Substitutions in a minibinder against the toxin RelE

The target is the addiction module toxin RelE from the Patescibacteria group.

Target sequence: MQYVFKGNSVKEFSKLHKKAQSQIKQKLDFYMSAQSPLDFAEHLTDFELGEYRFRIGDYRVAFDVENNTVKILKVGHRKDVYK

Starting binder sequence: QEEEKKSVKEVLAKAKALAKEGYSAQIILDVLGDGFEDLFKAKAKGLSKEEAERVEMNKLEVLAKLNKFHRKSKDPKALIELGEKEINKYFQ

A model of the two together, with the target as the first chain:
């Protein structure tokens, strides 16, 4: 399974410290290589951006799945991305 | 060990209190997920690379079970019961 950053998530990701960027990419690569990557994701019930969310350290990555691709829509710190 | 057990109790107590107040299963999942992540992070501190990787895999197993359950059931109380069962495999 592949992943891409879409829309505002590109800017959100680029603003993170390099350590956080590396941690997020490393975990995303691990999840995408798994037999069932969505096992690591929450299914969101009251989402405005993204049907799913990964937990990566203190960061949250909201996404949709389209054409067997994780489309990342939002990246932020866990305290900033909760409704 | 006693400190770890207290922390598990605190995470579960917070989740239980929120469930009694009528918060959704999604909120309960968030609280359990955040609390359990913090517990596993503390457990991995100071361990060898191999042991820390084992702790990480244990964390992923617990969280994956909660995620799978939540997809099938939106029952806050049942989610907490599953969380308690799974976390106690590693923190008792």
């Amino acid at each position: 399974m592949q992943y891409v950053f879409k829309g505002n998530s590109v800017k959100e990701f680029s603003k993170l410290h390099k350590k956080a960027q590396s941690q997020i990419k490393q975990k995303l690569d691990f999840y995408m290589s798994a037999q069932s990557p969505l096992d690591f994701a929450e299914h969101l019930t009251d989402f405005e951006l993204g049907e799913y969310r990964f937990r990566i350290g203190d960061y949250r990555v909201a996404f949709d799945v389209e054409n067997n691709t994780v489309k990342i829509l939002k990246v932020g710190h866990r305290k900033d991305v909760y409704k | 060990q006693e400190e770890e057990k207290k922390s598990v109790k605190e995470v579960l107590a917070k989740a239980k209190a929120l469930a009694k107040e009528g918060y959704s299963a999604q909120i309960i999942l968030d609280v359990l997920g955040d609390g359990f992540e913090d517990l596993f992070k503390a457990k991995a501190k100071g361990l060898s690379k191999e042991e820390a990787e084992r702790v990480e895999m244990n964390k992923l197993e617990v969280l994956a079970k909660l995620n799978k359950f939540h997809r099938k059931s939106k029952d806050p109380k049942a989610l907490i019961e599953l969380g308690e069962k799974e976390i106690n495999k590693y923190f008792q």

All structures and effects described here were computed, and none was measured by experiment.

The first variant introduced Q26F, K41I and K74R into the starting binder, and the predicted effect was negative. Q26 and K41 lay in the binder's second helix and K74 in a loop. Neither the starting design nor the variant settled into a reliable position on the target, so no contact could account for the difference. The starting design remained the running best.

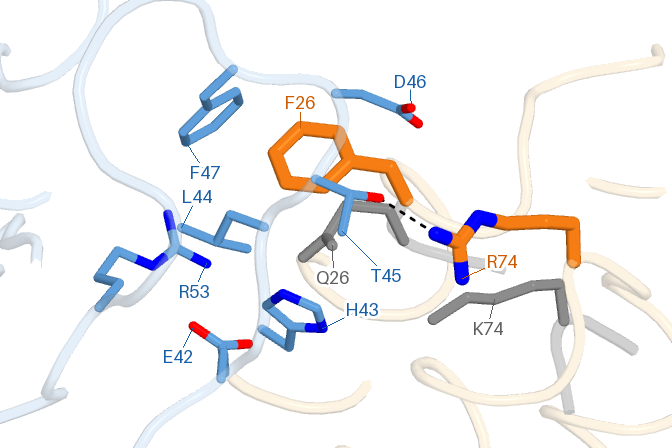
Binder substitutions Q26F and K74R near target residues E42 to F47 and R53, with old side chains in gray, new ones in orange and the target's residues in blue. The close-ups each come from a single predicted structure, whose polar contacts are dashed; a bond that most other predictions lack is treated as absent in the text.

L29F and D34N in the second helix, together with R71K in the third, were predicted to weaken binding. They enlarged a hydrophobic side chain, removed a negative charge and exchanged one basic group for another. The docking was again too uncertain to interpret, and none was kept.

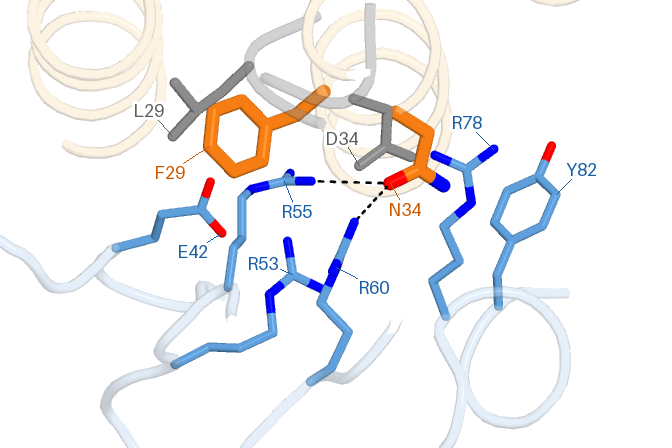
Binder substitutions D34N and L29F with target residues E42, R53, R55, R60, R78 and Y82.

With L60E, L63W and A64V, all in the third helix, the modelled interaction became much stronger. The binder now adopted a well-defined pose. Its E60 formed a salt bridge with the target's K27, accepted a hydrogen bond from Y31 and packed against Y31 and F40. V64, a turn further along, lay against the target's D39 and F40, while W63 only grazed its R55.

Glutamate plausibly suited this spot because its methylenes could rest on the aromatic rings while its carboxylate reached polar partners that leucine could not engage. Valine also offered more packing surface than alanine. The three substitutions arrived together, however, so the gain belonged to the set. This variant became the running best.

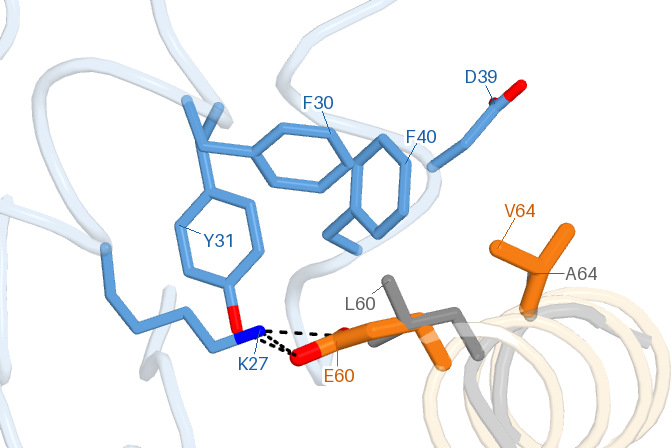
Binder substitutions L60E and A64V with target residues K27, F30, Y31, D39 and F40.

Adding E4L and K41R was predicted to be beneficial. Position 4, in the first helix, had no lasting contact with the target as either residue. The binder's R41 preserved the salt bridge that lysine had made to the target's D58, although it also came close to the positively charged R78, and the binder's D30 stopped packing on the target's Y82. A guanidinium group may have paired better with the aspartate, but the contacts did not clearly explain the gain. Both substitutions were carried forward in the new running best, in which W63 packed against the target's R55.

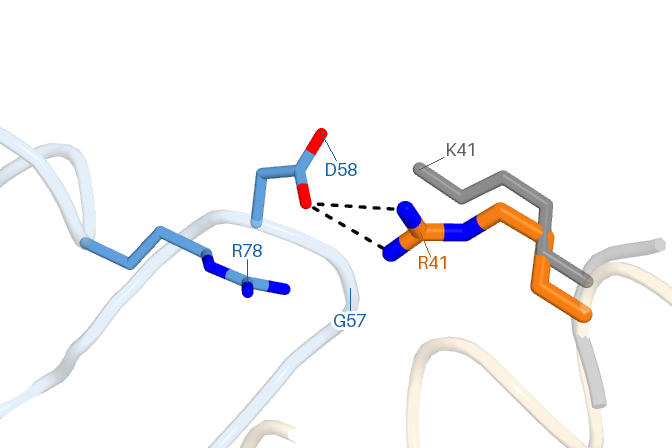
Binder substitution K41R with target residues G57, D58 and R78.

The combination of D38Y, W63Q and K68N had a strongly negative predicted effect. In the second helix, D38 had formed a salt bridge with the target's R78, whereas tyrosine found no steady partner. In the third, K68 had packed on and paired with the target's D39, which the shorter, neutral asparagine scarcely reached. Q63 merely brushed the target's E42 and R55. The binder's D34 also lost its packing on R78, and R41 was no longer near that residue. Giving up charge pairs on both helices was a likely cause, and the running best stood.

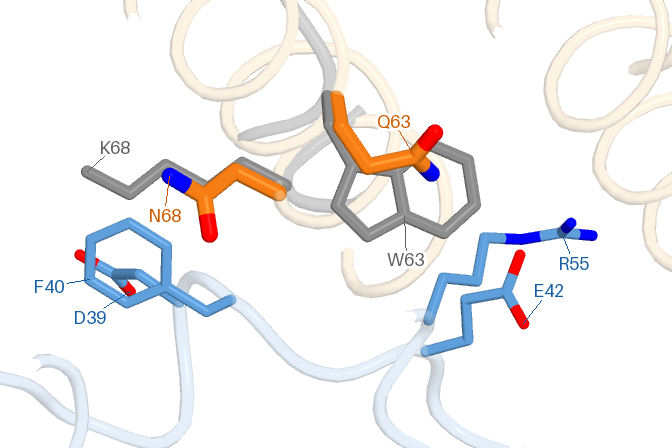
Binder substitutions W63Q and K68N with target residues D39, F40, E42 and R55.

E56Q, W63D and R71F were predicted to weaken binding greatly. The variant had no dependable pose, so only the former contacts could be read. E56 had paired with the target's K27, W63 had rested on R55, and R71 had hydrogen bonded to the backbone of the target's L38 and A41. Glutamine lacks the charge for that salt bridge and phenylalanine cannot donate those hydrogen bonds, so support may have failed at both ends of the third helix's contact face. The set was discarded.

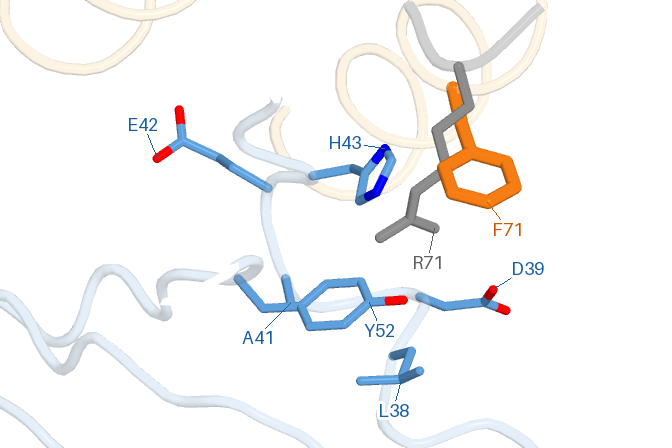
Binder substitution R71F with target residues L38, D39, A41, E42, H43 and Y52.

A variant carrying E2N, L39I and W63F was predicted to be neutral. Binder positions 2 and 39 made no steady contact before or after. Phenylalanine at 63 touched the target's R55 only lightly, where tryptophan had packed against it, which suggested that the full indole contact was dispensable. The running best was unchanged.

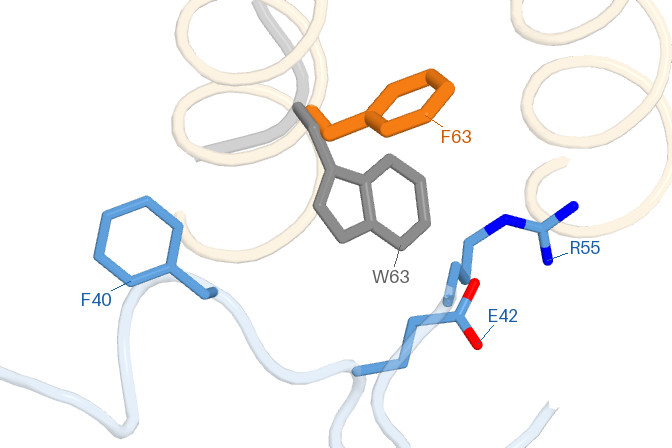
Binder substitution W63F with target residues F40, E42 and R55.

When E37I, D38E and E60D were made together, the modelled interaction became far weaker. D60 still paired with the target's K27 and touched F40, but lost both the hydrogen bond and the packing with Y31. E38 gave up the salt bridge to the target's R78 and sat near the like-charged D58. Position 37 shifted from the target's G57 to R55.

Elsewhere, the binder's R71 gained a salt bridge with the target's D39, but D34 and R41 lost their proximity to R78, and M57 came off the target's F30. Since positions 38 and 60 both remained acidic, side-chain length seemed to matter as well as charge, although E37I could also have contributed. Nothing was retained.

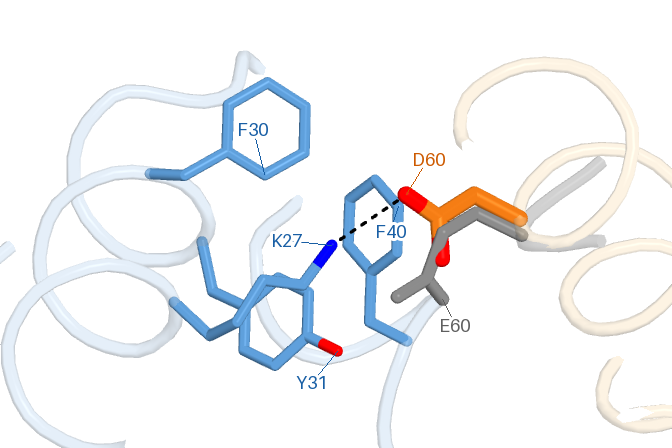
Binder substitution E60D with target residues K27, F30, Y31 and F40.

E37T, N67D and R71K were predicted to be highly deleterious. No reliable pose remained. In the running best, E37 lay on the target's G57, while N67 hydrogen bonded to the backbone of the target's D39 and A41 and packed on A41 and E42. Aspartate lacks asparagine's donor group and would bring a negative charge into this acidic stretch. Lysine, for its part, may have been unable to span the backbone sites that R71 held. Either could have contributed, and the running best stayed in place.

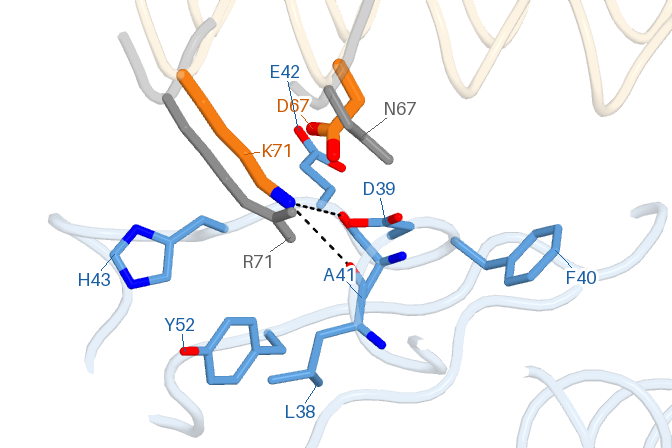
Binder substitutions R71K and N67D with target residues L38 to H43 and Y52.

For D38W with W63T, the predicted effect was negative. Like tyrosine before it, tryptophan at 38 made no lasting contact, and the salt bridge with the target's R78 disappeared, along with the packing of the binder's D34 on that arginine and the close approach of R41. T63 left the target's R55 and just reached F40. The result fitted a preference for aspartate at 38, though it did not separate the two substitutions, and neither was kept.

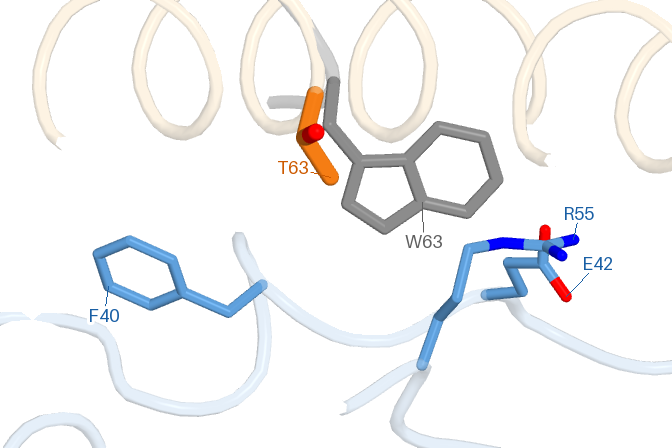
Binder substitution W63T with target residues F40, E42 and R55.

The modelled interaction grew weaker with E51K, E61K and W63Q. Both charge reversals lay in the third helix at positions without steady target contacts. Q63 again only skimmed the target's E42 and R55, and the binder's M57 lost its packing on the target's F30. Reduced packing may have been responsible, as may the added positive charge facing a target rich in lysine and arginine. The variant was set aside.

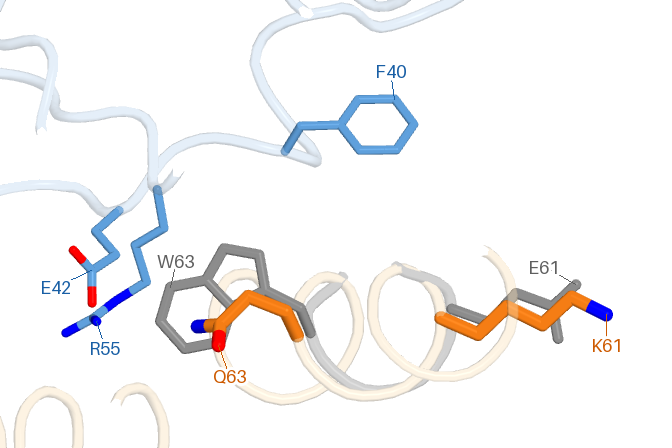
Binder substitutions W63Q and E61K with target residues F40, E42 and R55.

G33E, E37D and R41E, all in the second helix, were predicted to weaken binding severely. The pose became undefined. G33 had been in slight contact with the target's R55, perhaps leaving little room for a side chain, and E37 had packed on the target's G57. The clearest chemical objection was to R41E, which replaced the salt-bridge partner of the target's D58 with a like charge. The running best was retained.

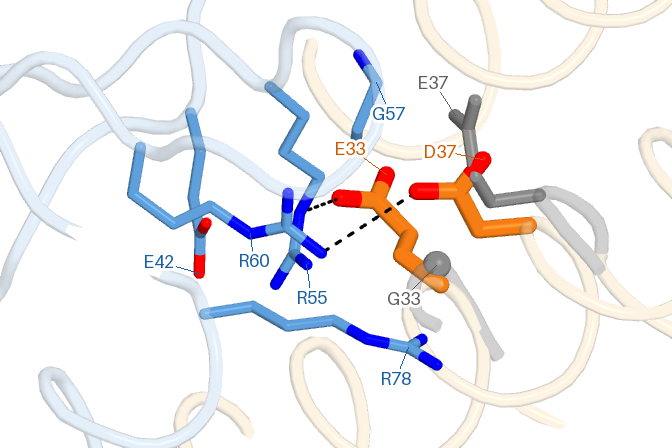
Binder substitutions E37D and G33E with target residues E42, R55, G57, R60 and R78.

The pair V64Q and R71I also had a large negative predicted effect. Glutamine still packed on the target's D39 and F40, as valine had, but isoleucine lost the hydrogen bonds to the backbone of L38 and A41 and made no steady contact in their place. This pointed toward the loss of arginine, without excluding a cost from the more polar residue at 64. Neither went forward.

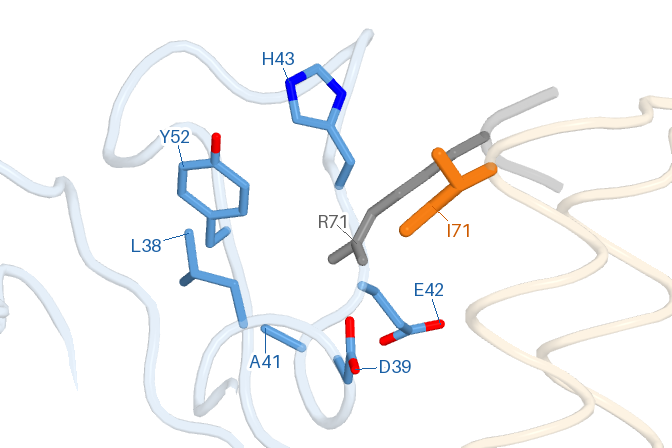
Binder substitution R71I with target residues L38, D39, A41, E42, H43 and Y52.

With L29Y, E56T and V64L, predicted binding was much weaker. The variant could not be placed on the target with confidence. L29 had packed on the target's E42 and V64 on its D39 and F40, so larger residues may have crowded these sites. Threonine at 56, meanwhile, could not replace the salt bridge to the target's K27. The substitutions were dropped.

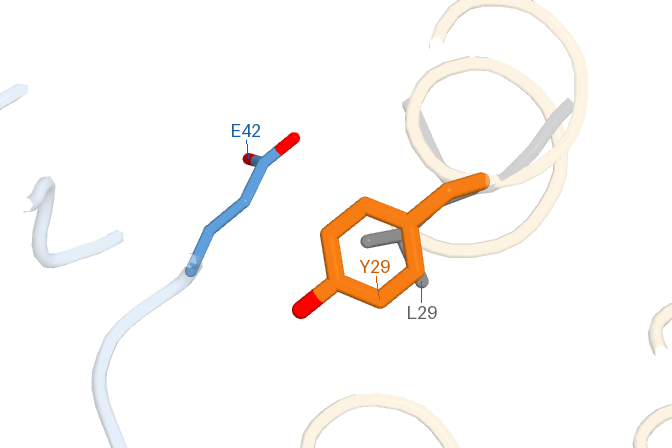
Binder substitution L29Y with target residue E42, shown with the variant laid onto the earlier design's pose.

N67H and R71Q were predicted to be deleterious. Histidine kept the hydrogen bond to the backbone of the target's D39 but lost the one to A41, as well as the packing on A41 and E42. Glutamine at 71 made only glancing contact with the target's A41 and H43. The binder's W63 gained packing on E42, while L29 lost it and V64 came away from D39. The replacements apparently fitted this stretch of backbone less well, and the running best held.

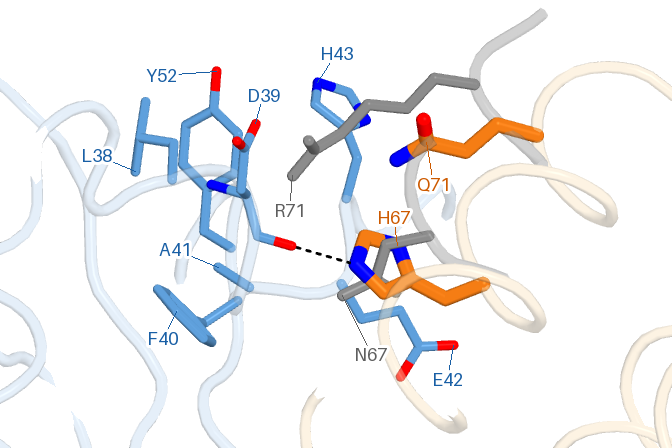
Binder substitutions N67H and R71Q with target residues L38 to H43 and Y52.

E53Y, E56D and L82V were predicted to strengthen binding. In the third helix, D56 maintained the salt bridge with the target's K27, which the earlier glutamine and threonine could not have formed. Y53 lightly touched the target's F30, where glutamate had made no steady contact. Position 82, in the fourth helix, had no steady contact either way. The shorter acid or the new aromatic contact may have helped, but these modest changes did not establish the source of the gain. This variant became the running best.

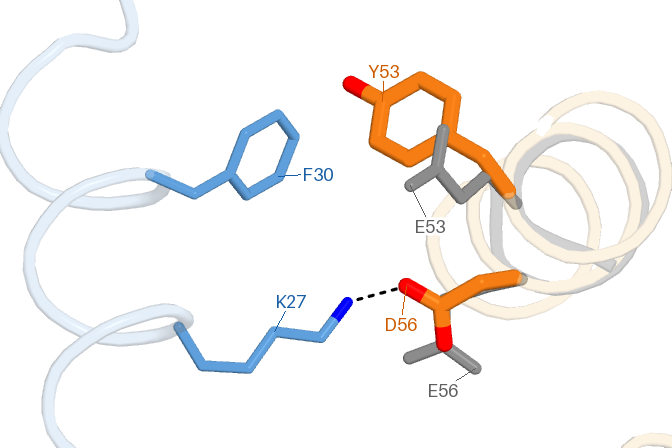
Binder substitutions E56D and E53Y with target residues K27 and F30.

That design was the best overall, with a well-defined modelled interface and much stronger predicted binding than the start. It carried E4L, K41R, E53Y, E56D, L60E, L63W, A64V and L82V.

Final binder sequence: QEELKKSVKEVLAKAKALAKEGYSAQIILDVLGDGFEDLFRAKAKGLSKEEAYRVDMNKEEVWVKLNKFHRKSKDPKALIEVGEKEINKYFQ

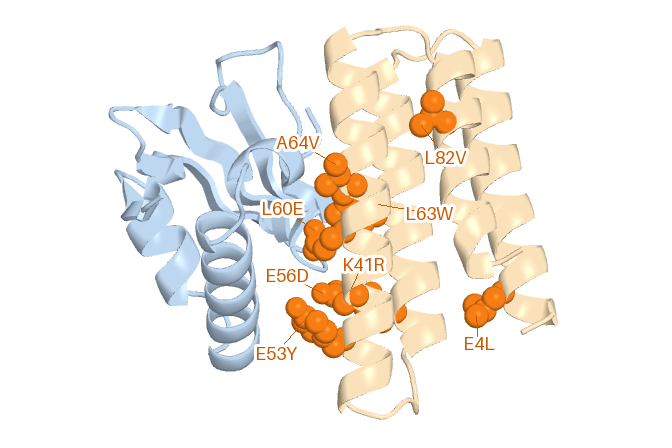
The whole final complex, with the target in pale blue, the binder in pale orange and side chains that differ from the start as orange spheres.

For this target, the predictions favor an interface carried by the binder's second and third helices. On the third, they favor an acid at 56 and glutamate at 60 around the target's K27, with E60 long enough to engage Y31 as well. Hydrophobic packing comes from M57 on the target's F30 and a compact V64 on its D39 and F40. Further along, K68 pairs with the target's D39, while N67 and R71 hydrogen bond to the backbone between L38 and A41. An aromatic residue seems to suit position 63, although it is not among the final design's firm contacts.

On the second helix, the predictions favor acids facing the target's arginines: D30 with R53 and R55, D34 with R55 and R60, and D38 with R78. A basic residue at 41 pairs with the target's D58, and L29 and E37 pack on its E42 and G57.

With the caution that substitutions were always tested in groups, the predictions argue against neutralizing or reversing these paired charges, replacing N67 or R71, and adding bulk at 29, 33 or 38. They also argue against assuming that aspartate and glutamate are interchangeable, since that exchange accompanied a predicted gain at 56 but large predicted losses at 37, 38 and 60.